Q: What is the target?

A: A DUF3293 domain-containing protein from Allorhodopirellula solitaria, or possibly one domain of it. The binder is a nanobody.

Q: Here is the target sequence: MDLTPKSLWRTYGESLIVDERMERVYAGPHADDLPFRAPCFVITAWNPMSEPTGEADNLARNEELWNRLQDQTDQIRAVVGQSPCGDWKEDSFLVAGLAEQEVLQMATDYQQRAIFRLDDESKFVIDPQGNVRDHGARCQ

And the starting nanobody: QVQLVESGGGLVQAGGSLRLSCAASGFTFRILVMAWYRQAPGKEREWVAAITSRRGTTKYADSVKGRFTISRDNAKNTVYLQMNSLKPEDTAVYYCYVYAGQGYWGQGTQVTVSA

Predicted structure:
């Protein structure tokens, strides 16, 4: 992943949100309806600080995050955040029924550079401080 | 005390199959991930496959996708690696790995695939 600030946020802005189990795409070349009432958030514990991390460690981090999310909401779906060409993928969770600040705090706890907020038409890339770093349509 | 008991290694001809097992016991923290790694002579240890305890999510290294299957028996805290269509390059010591609060390693079991 290119680490320049502008290239980083473009990379996040171009990412797809894929529900492989339900064969749905919530952000990408097309956008299916969200599985929950907006807003939805996408959060992961994969690759802290956007640095490559061992697969078993990433899985353990995501199991811990999932347990925390499940304790707070029943509106949770496993998704994959990925590049358009598939050259990187991060197992992630799409969640609803939480305040944005709660999700941002969890992202900070797991050393993540961003979360996504998905509204009915829009996708936002939000840093852990709550600043919108990029936005666009869910369908791009 | 924590114990990881590996079995199922051995010598097999190319194209053959083996099934590895690793029984885990003595943990005080919830097991979150069980995994297999391997190390060929002169190479670094590499990840092969992993499975999560609660959701059952599986992941595979590209070199083994479609040939190896990881599974688990939660009641026995046992993880399995079914290895099919084995190739000489699969020859390695296979290590069980368990994450429960921290990572734990088994002693390793030798798999040798002859041409």
């Amino acid at each position: 992943m290119d680490l320049t600030p502008k290239s980083l946020w473009r990379t996040y802005g171009e990412s797809l949100i894929v529900d492989e189990r339900m064969e749905r795409v919530y952000a990408g070349p097309h956008a299916d309806d969200l599985p929950f009432r907006a807003p939805c958030f996408v959060i992961t514990a994969w690759n802290p600080m956007s640095e490559p991390t061992g697969e078993a460690d990433n899985l353990a981090r995501n199991e811990e995050l999932w347990n925390r999310l499940q304790d707070q909401t029943d509106q949770i779906r496993a998704v994959v955040g990925q590049s358009p060409c598939g050259d990187w993928k991060e197992d992630s969770f799409l969640v609803a029924g939480l305040a944005e600040q709660e999700v941002l705090q969890m992202a900070t706890d797991y050393q993540q550079r961003a979360i996504f907020r998905l509204d009915d038409e829009s996708k936002f890339v939000i840093d852990p401080q709550g600043n919108v770093r990029d936005h666009g349509a869910r369908c791009q | 005390q924590v114990q990881l008991v590996e079995s199922g290694g051995g010598l097999v001809q190319a194209g053959g199959s083996l099934r590895l097992s690793c029984a885990a016991s003595g943990f005080t923290f919830r097991i979150l991930v069980m995994a297999w790694y391997r190390q060929a002579p002169g190479k670094e240890r590499e990840w092969v496959a992993a499975i999560t305890s609660r959701r059952g999510t599986t992941k595979y290294a590209d070199s083994v996708k479609g040939r190896f299957t990881i599974s688990r028996d939660n009641a026995k805290n046992t993880v399995y690696l079914q290895m099919n269509s084995l190739k000489p390059e699969d020859t390695a010591v296979y290590y069980c790995y368990v994450y429960a609060g921290q990572g734990y390693w088994g002693q390793g079991t030798q798999v040798t695939v002859s041409a």

Where do they meet?

A: On a helical stretch of the target from Glu55 to Asn67, with Asp91 and Phe93 on neighbouring strand structure. Both chains are numbered sequentially, without an antibody numbering scheme. All structures and binding effects here are computed rather than measured.

Q: The first trial changes the binder's Arg54 to His in CDR2. The arginine rests on the target's Trp66 and hydrogen-bonds to Asn67 and Gln70. Is that bad news for binding?

A: No, the prediction is neutral, so the starting design remains the parent sequence. His54 keeps Trp66 and loses those hydrogen bonds, while binder positions 54 and 55 gain backbone bonds to the target's Glu63, perhaps an even trade.

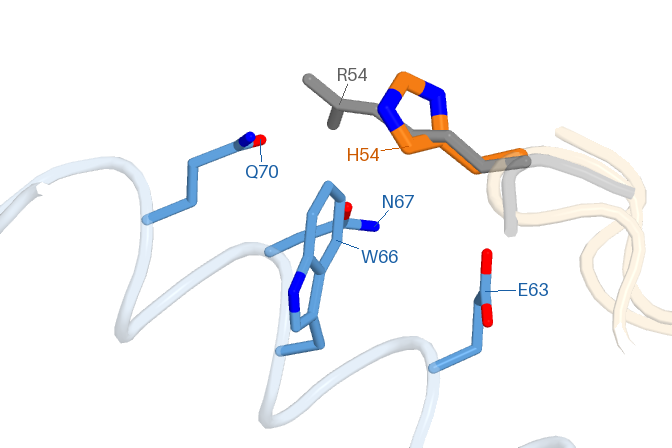
Arg54 to His beside Glu63, Trp66, Asn67 and Gln70, with the old side chain gray, the new one orange and target residues blue. Only one of the repeated predictions is pictured each time, with dashes for its possible hydrogen bonds; the discussion ignores those that don't recur across predictions.

Q: The binder's Lys59, in CDR2, touches the target's Glu55 and Leu59 and forms a salt bridge with Asp91. Does Lys59 to Tyr weaken the interaction?

A: Yes, greatly, in the prediction. No reliable pose emerges. Losing the positive charge opposite Asp91 is a plausible cause.

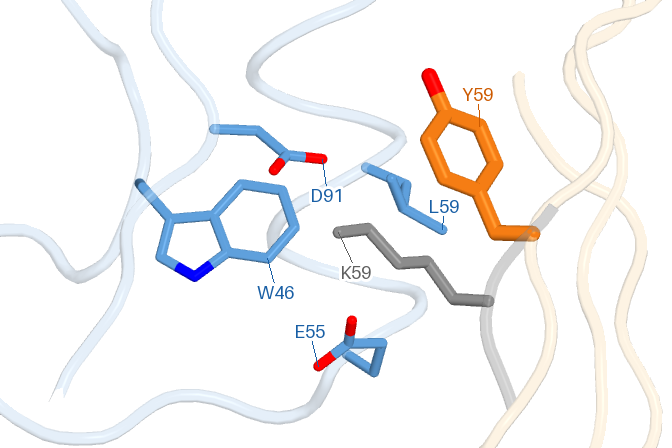
Lys59 to Tyr near the target's Trp46, Glu55, Leu59 and Asp91.

Q: Would Ser53 to Phe with Arg54 to Ser help or hurt? In CDR2, Ser53 has no steady contact, while Arg54 meets the target's Trp66, Asn67 and Gln70.

A: They are predicted to help, and both enter the parent sequence. Phe53 only grazes the target's Glu63. Ser54 touches Glu63 and Trp66 and hydrogen-bonds to Asn67. The binder's Thr52 and the backbone at 54 and 55 now bond to Glu63, though its Leu32 leaves Glu64. The loop may fit Glu63 better, but neither change can be credited alone.

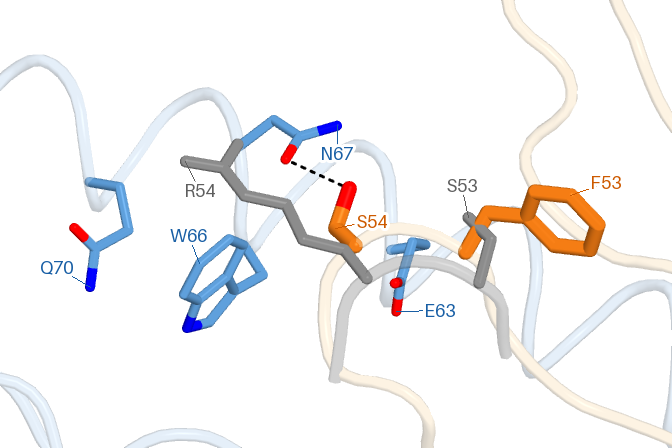
Ser53 to Phe and Arg54 to Ser near the target's Glu63, Trp66, Asn67 and Gln70.

Q: Leu32, in CDR1, now lies against the target's Ala60 and Glu63. Is Leu32 to Met bad news?

A: Yes, predicted binding suffers badly, with no dependable placement. Leucine's branched shape may matter, but the contacts don't explain so large a loss.

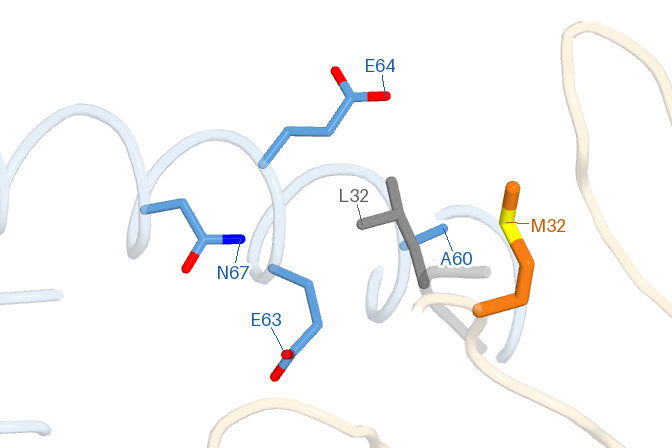
Leu32 to Met near the target's Ala60, Glu63, Glu64 and Asn67.

Q: Val33, also in CDR1, sits against the target's Leu59 and Ala60. Does Val33 to Tyr weaken the interaction?

A: Yes, the modelled interaction is far weaker and the pose uncertain. So close to the helix, a ring probably has no room.

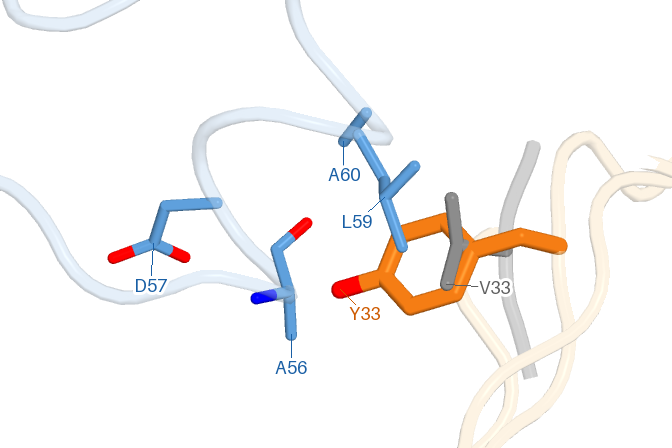
Val33 to Tyr near the target's Ala56, Asp57, Leu59 and Ala60.

Q: In CDR3, Tyr97 covers the target's Ala56 and hydrogen-bonds to Asp57. Would Tyr97 to Asp help or hurt?

A: It is predicted to hurt a great deal. Asp97 makes no lasting contact, and the binder's Ser54 loses Trp66 and Asn67. Aspartate is probably too short, and its charge may repel Asp57.

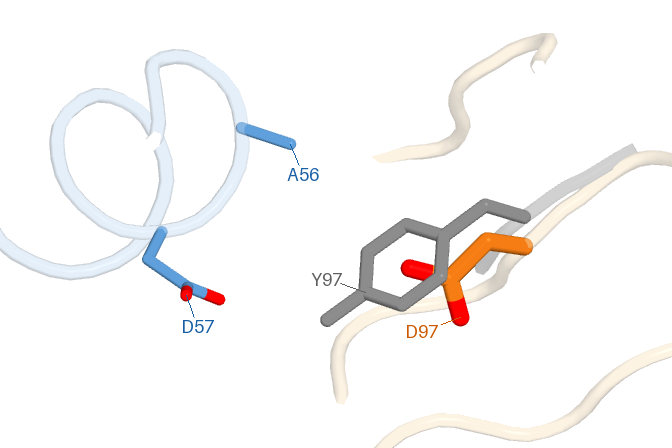
Tyr97 to Asp near the target's Ala56 and Asp57.

Q: Thr52, in CDR2, touches the target's Leu59 and Glu63 and hydrogen-bonds to the latter. Is Thr52 to His bad news?

A: Yes, computed binding drops sharply, and the nanobody finds no convincing position. The ring likely crowds a space that suits a small hydroxyl-bearing residue.

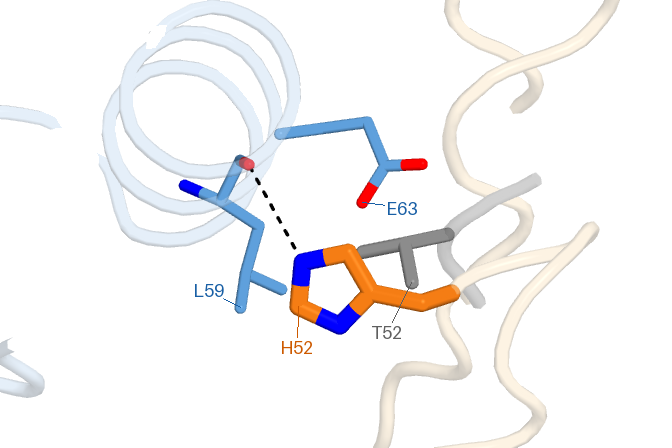
Thr52 to His near the target's Leu59 and Glu63.

Q: Now pair Thr52 to His with Lys59 to Thr. Both original residues touch the target's Leu59, with Thr52 bonding to Glu63 and Lys59 to Asp91. Does this weaken the interaction?

A: Yes, it is predicted to be weaker than with the parent sequence, and the pose changes. His52 bonds to the backbone of the target's Glu23 and leans on His30, while Thr59 brushes Pro29, His30 and Cys139. Removing both polar anchors may leave too little to hold the original site.

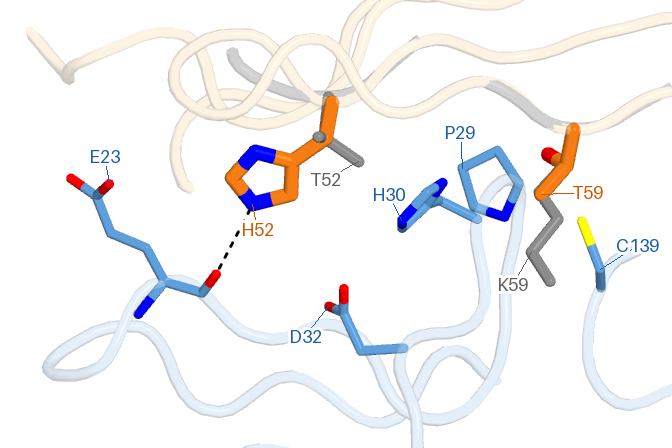
Thr52 to His and Lys59 to Thr, with the binders superimposed, near the target's Glu23, Pro29, His30, Asp32 and Cys139.

Q: The binder's Ser54 touches the target's Glu63 and Trp66, bonding to Asn67 and, through its backbone, to Glu63. Would Ser54 to Leu help or hurt?

A: It helps in the prediction, and Leu54 joins the parent sequence. It keeps the backbone bond and lies across Glu63, Trp66 and Asn67. The larger nonpolar surface seems worth more than the lost bond to Asn67.

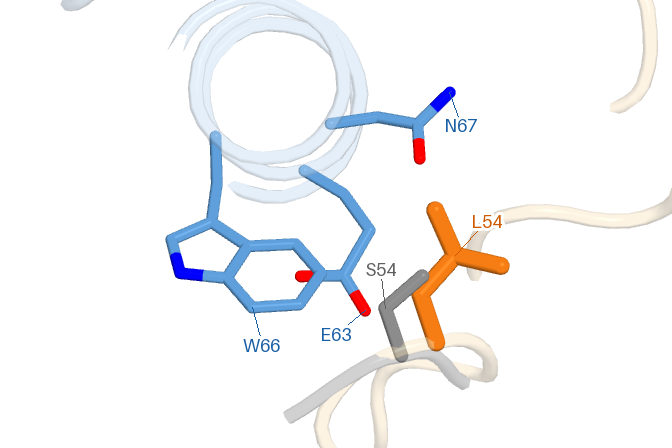
Ser54 to Leu near the target's Glu63, Trp66 and Asn67.

Q: In CDR2, Arg55 touches the target's Trp66 and Phe93 and forms a salt bridge with Glu63, while Lys59 pairs with Asp91. Is Arg55 to Leu with Lys59 to Val bad news?

A: Yes, predicted binding falls steeply. Leu55 retains Trp66 and the backbone bond to Glu63, and Val59 still touches the target's Leu59, but both salt bridges and the Phe93 contact vanish. This acidic site probably favors positive partners, though the changes can't be separated.

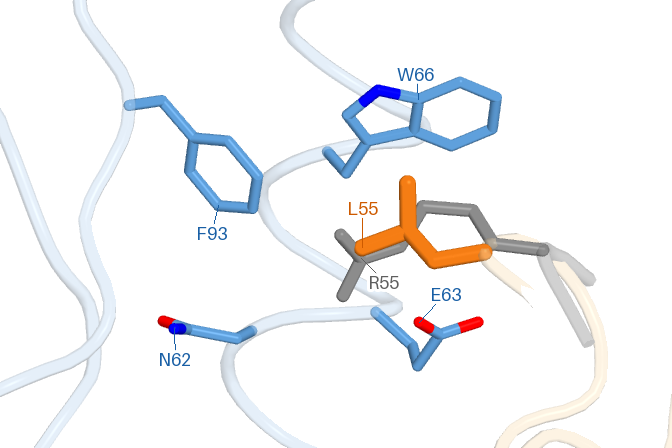
Arg55 to Leu near the target's Asn62, Glu63, Trp66 and Phe93.

Q: Does Lys59 to Arg weaken the interaction? The lysine rests on the target's Leu59 and pairs with Asp91.

A: No, the modelled interaction is essentially unaffected, and lysine stays. Arginine keeps both contacts, suggesting that a long, positive side chain is what counts.

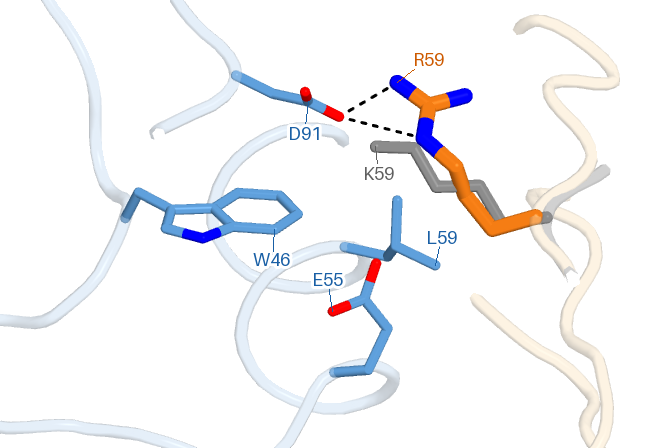
Lys59 to Arg near the target's Trp46, Glu55, Leu59 and Asp91.

Q: Would Thr52 to Ile help or hurt, given that the threonine touches the target's Leu59 and bonds to Glu63?

A: It is expected to hurt severely. Ile52 touches Glu63 without bonding, and the binder's Leu54 loses Glu63 and Asn67. New bonds from its Tyr37 to Ala56's backbone and its Lys59 to Glu55 don't compensate. Threonine's small size and hydroxyl probably help seat the loop.

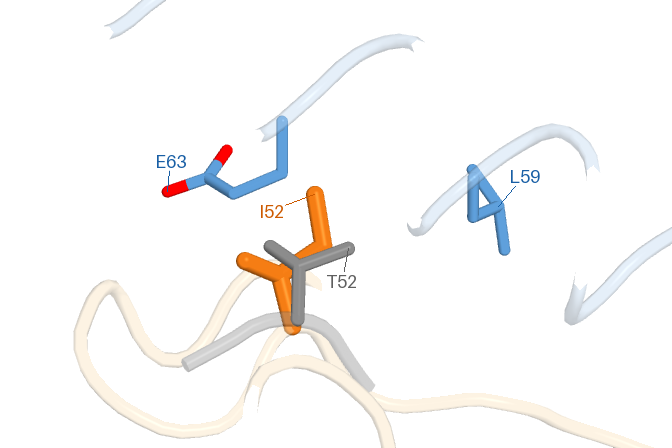
Thr52 to Ile near the target's Leu59 and Glu63.

Q: Leu32 now only skims the target's Ala60, Glu63 and Glu64. Is Leu32 to Phe bad news?

A: Yes, predicted binding is far worse, without a trustworthy pose. The light contacts don't explain it, though leucine may support the loop's shape.

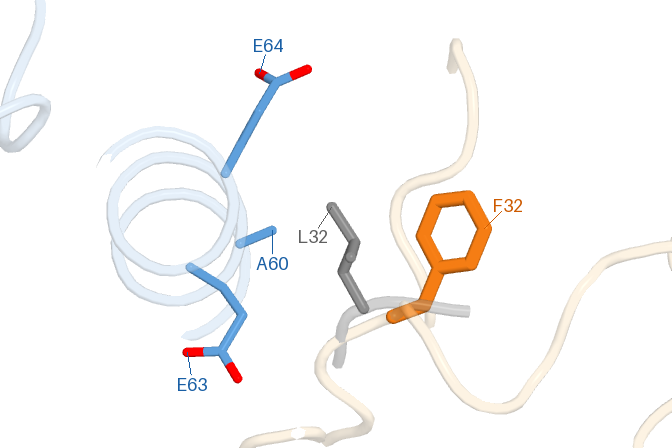
Leu32 to Phe, with the binders superimposed, near the target's Ala60, Glu63 and Glu64.

Q: Val33 nestles among the target's Ala56, Leu59 and Ala60. Does Val33 to His weaken the interaction?

A: Yes, by a wide margin in the prediction, with no settled placement. As with tyrosine, a ring seems too bulky for this nonpolar patch.

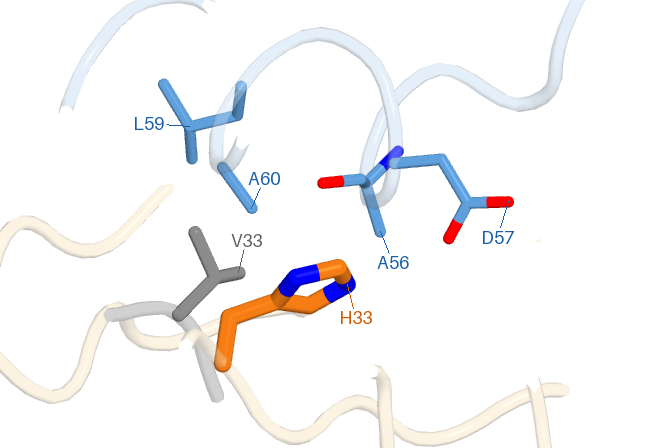
Val33 to His near the target's Ala56, Asp57, Leu59 and Ala60.

Q: Would Leu32 to Gly with Val33 to Leu help or hurt? Leu32 lightly meets the target's Ala60, Glu63 and Glu64, and Val33 covers Ala56, Leu59 and Ala60.

A: They hurt predicted binding heavily. Gly32 just reaches Glu63, and Leu33 keeps valine's partners. The binder's Ile31 gains Glu63 and Asn67, but its Tyr37 and Tyr97 lose Ala56, and Leu54 stops resting on Glu63. Either change could be shifting the fit.

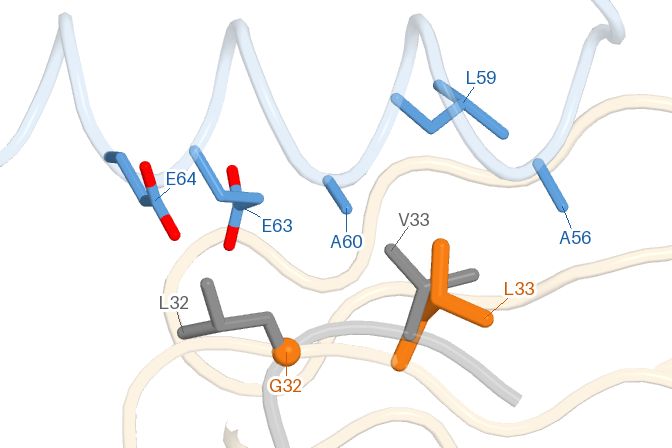
Leu32 to Gly and Val33 to Leu near the target's Ala56, Leu59, Ala60, Glu63 and Glu64.

Q: Tyr99, in CDR3, rests on the target's Ala60. Is Tyr99 to Phe bad news?

A: No, the prediction is neutral, and the change isn't kept. Phe99 still touches Ala60, so the hydroxyl apparently adds little.

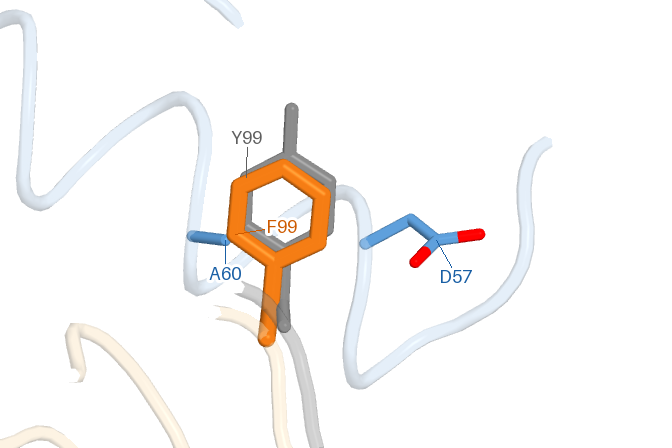
Tyr99 to Phe near the target's Asp57 and Ala60.

Q: Does Tyr97 to Ser weaken the interaction? The tyrosine covers the target's Ala56 and bonds to Asp57.

A: Yes, the computed interaction weakens. Ser97 has no steady partner, and the binder's Val33 and Tyr37 lose Ala56, although its Tyr99 gains Asp57. A hydroxyl seems insufficient without the ring's reach.

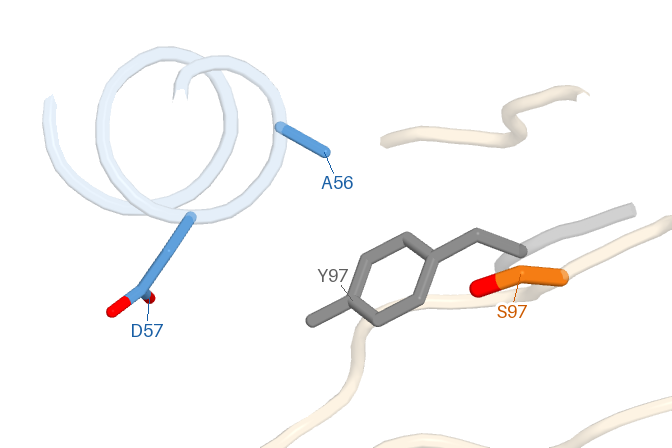
Tyr97 to Ser near the target's Ala56 and Asp57.

Q: Would Tyr99 to Asn, replacing the ring against the target's Ala60, help or hurt?

A: It is predicted to help, and it is kept. Asn99 still touches Ala60 and adds a hydrogen bond to Asp57. The binder's Tyr97 also settles against Asp57, and its Leu32 against Ala60. The short amide probably reaches the carboxylate at a better angle than tyrosine could.

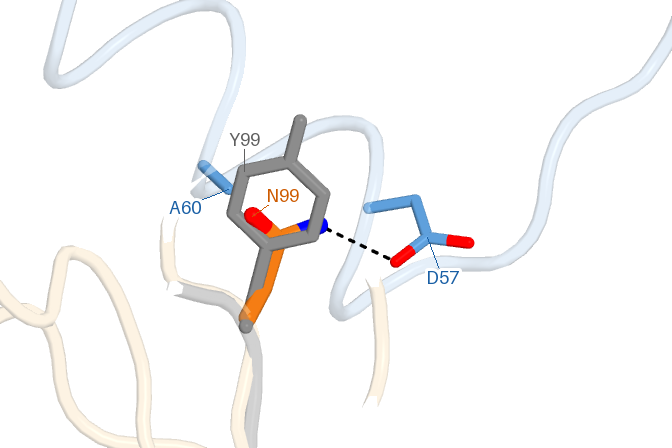
Tyr99 to Asn near the target's Asp57 and Ala60.

Q: Which design comes out best overall?

A: The one carrying Ser53 to Phe, Arg54 to Leu and Tyr99 to Asn. Its predicted binding is far better than at the start, with a confidently modelled interface.

Its sequence is: QVQLVESGGGLVQAGGSLRLSCAASGFTFRILVMAWYRQAPGKEREWVAAITFLRGTTKYADSVKGRFTISRDNAKNTVYLQMNSLKPEDTAVYYCYVNAGQGYWGQGTQVTVSA

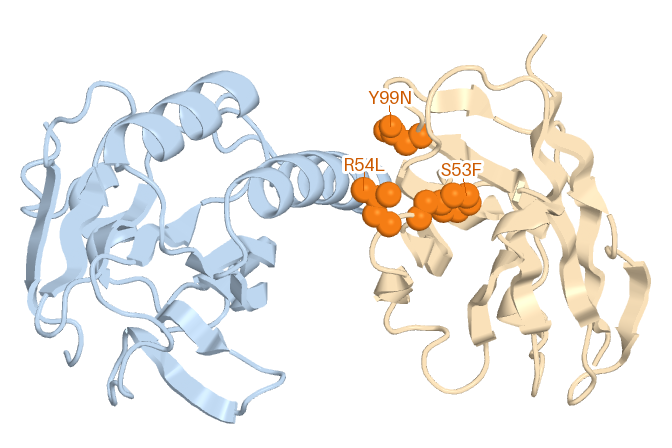
The final complex, with the target pale blue, the binder pale orange and the side chains that differ from the start as orange spheres.

Q: What does this target want from a binder?

A: The predictions favor a close fit along the helix, with partners for its acidic residues. The target's Glu63 takes hydrogen bonds from the binder's Thr52 and CDR2 backbone, plus a salt bridge from Arg55. Asp91 suits lysine or arginine at binder position 59, and Asp57 suits the hydrogen-bond donors Tyr97 and Asn99.

For nonpolar contact, they favor a compact Val33 against the target's Ala56, Leu59 and Ala60, and Leu54 across Trp66, with Leu32 left in place. They disfavor rings at binder positions 32, 33 and 52, losing the hydroxyl at 52, shortening Tyr97, and removing the positive charge opposite Asp91.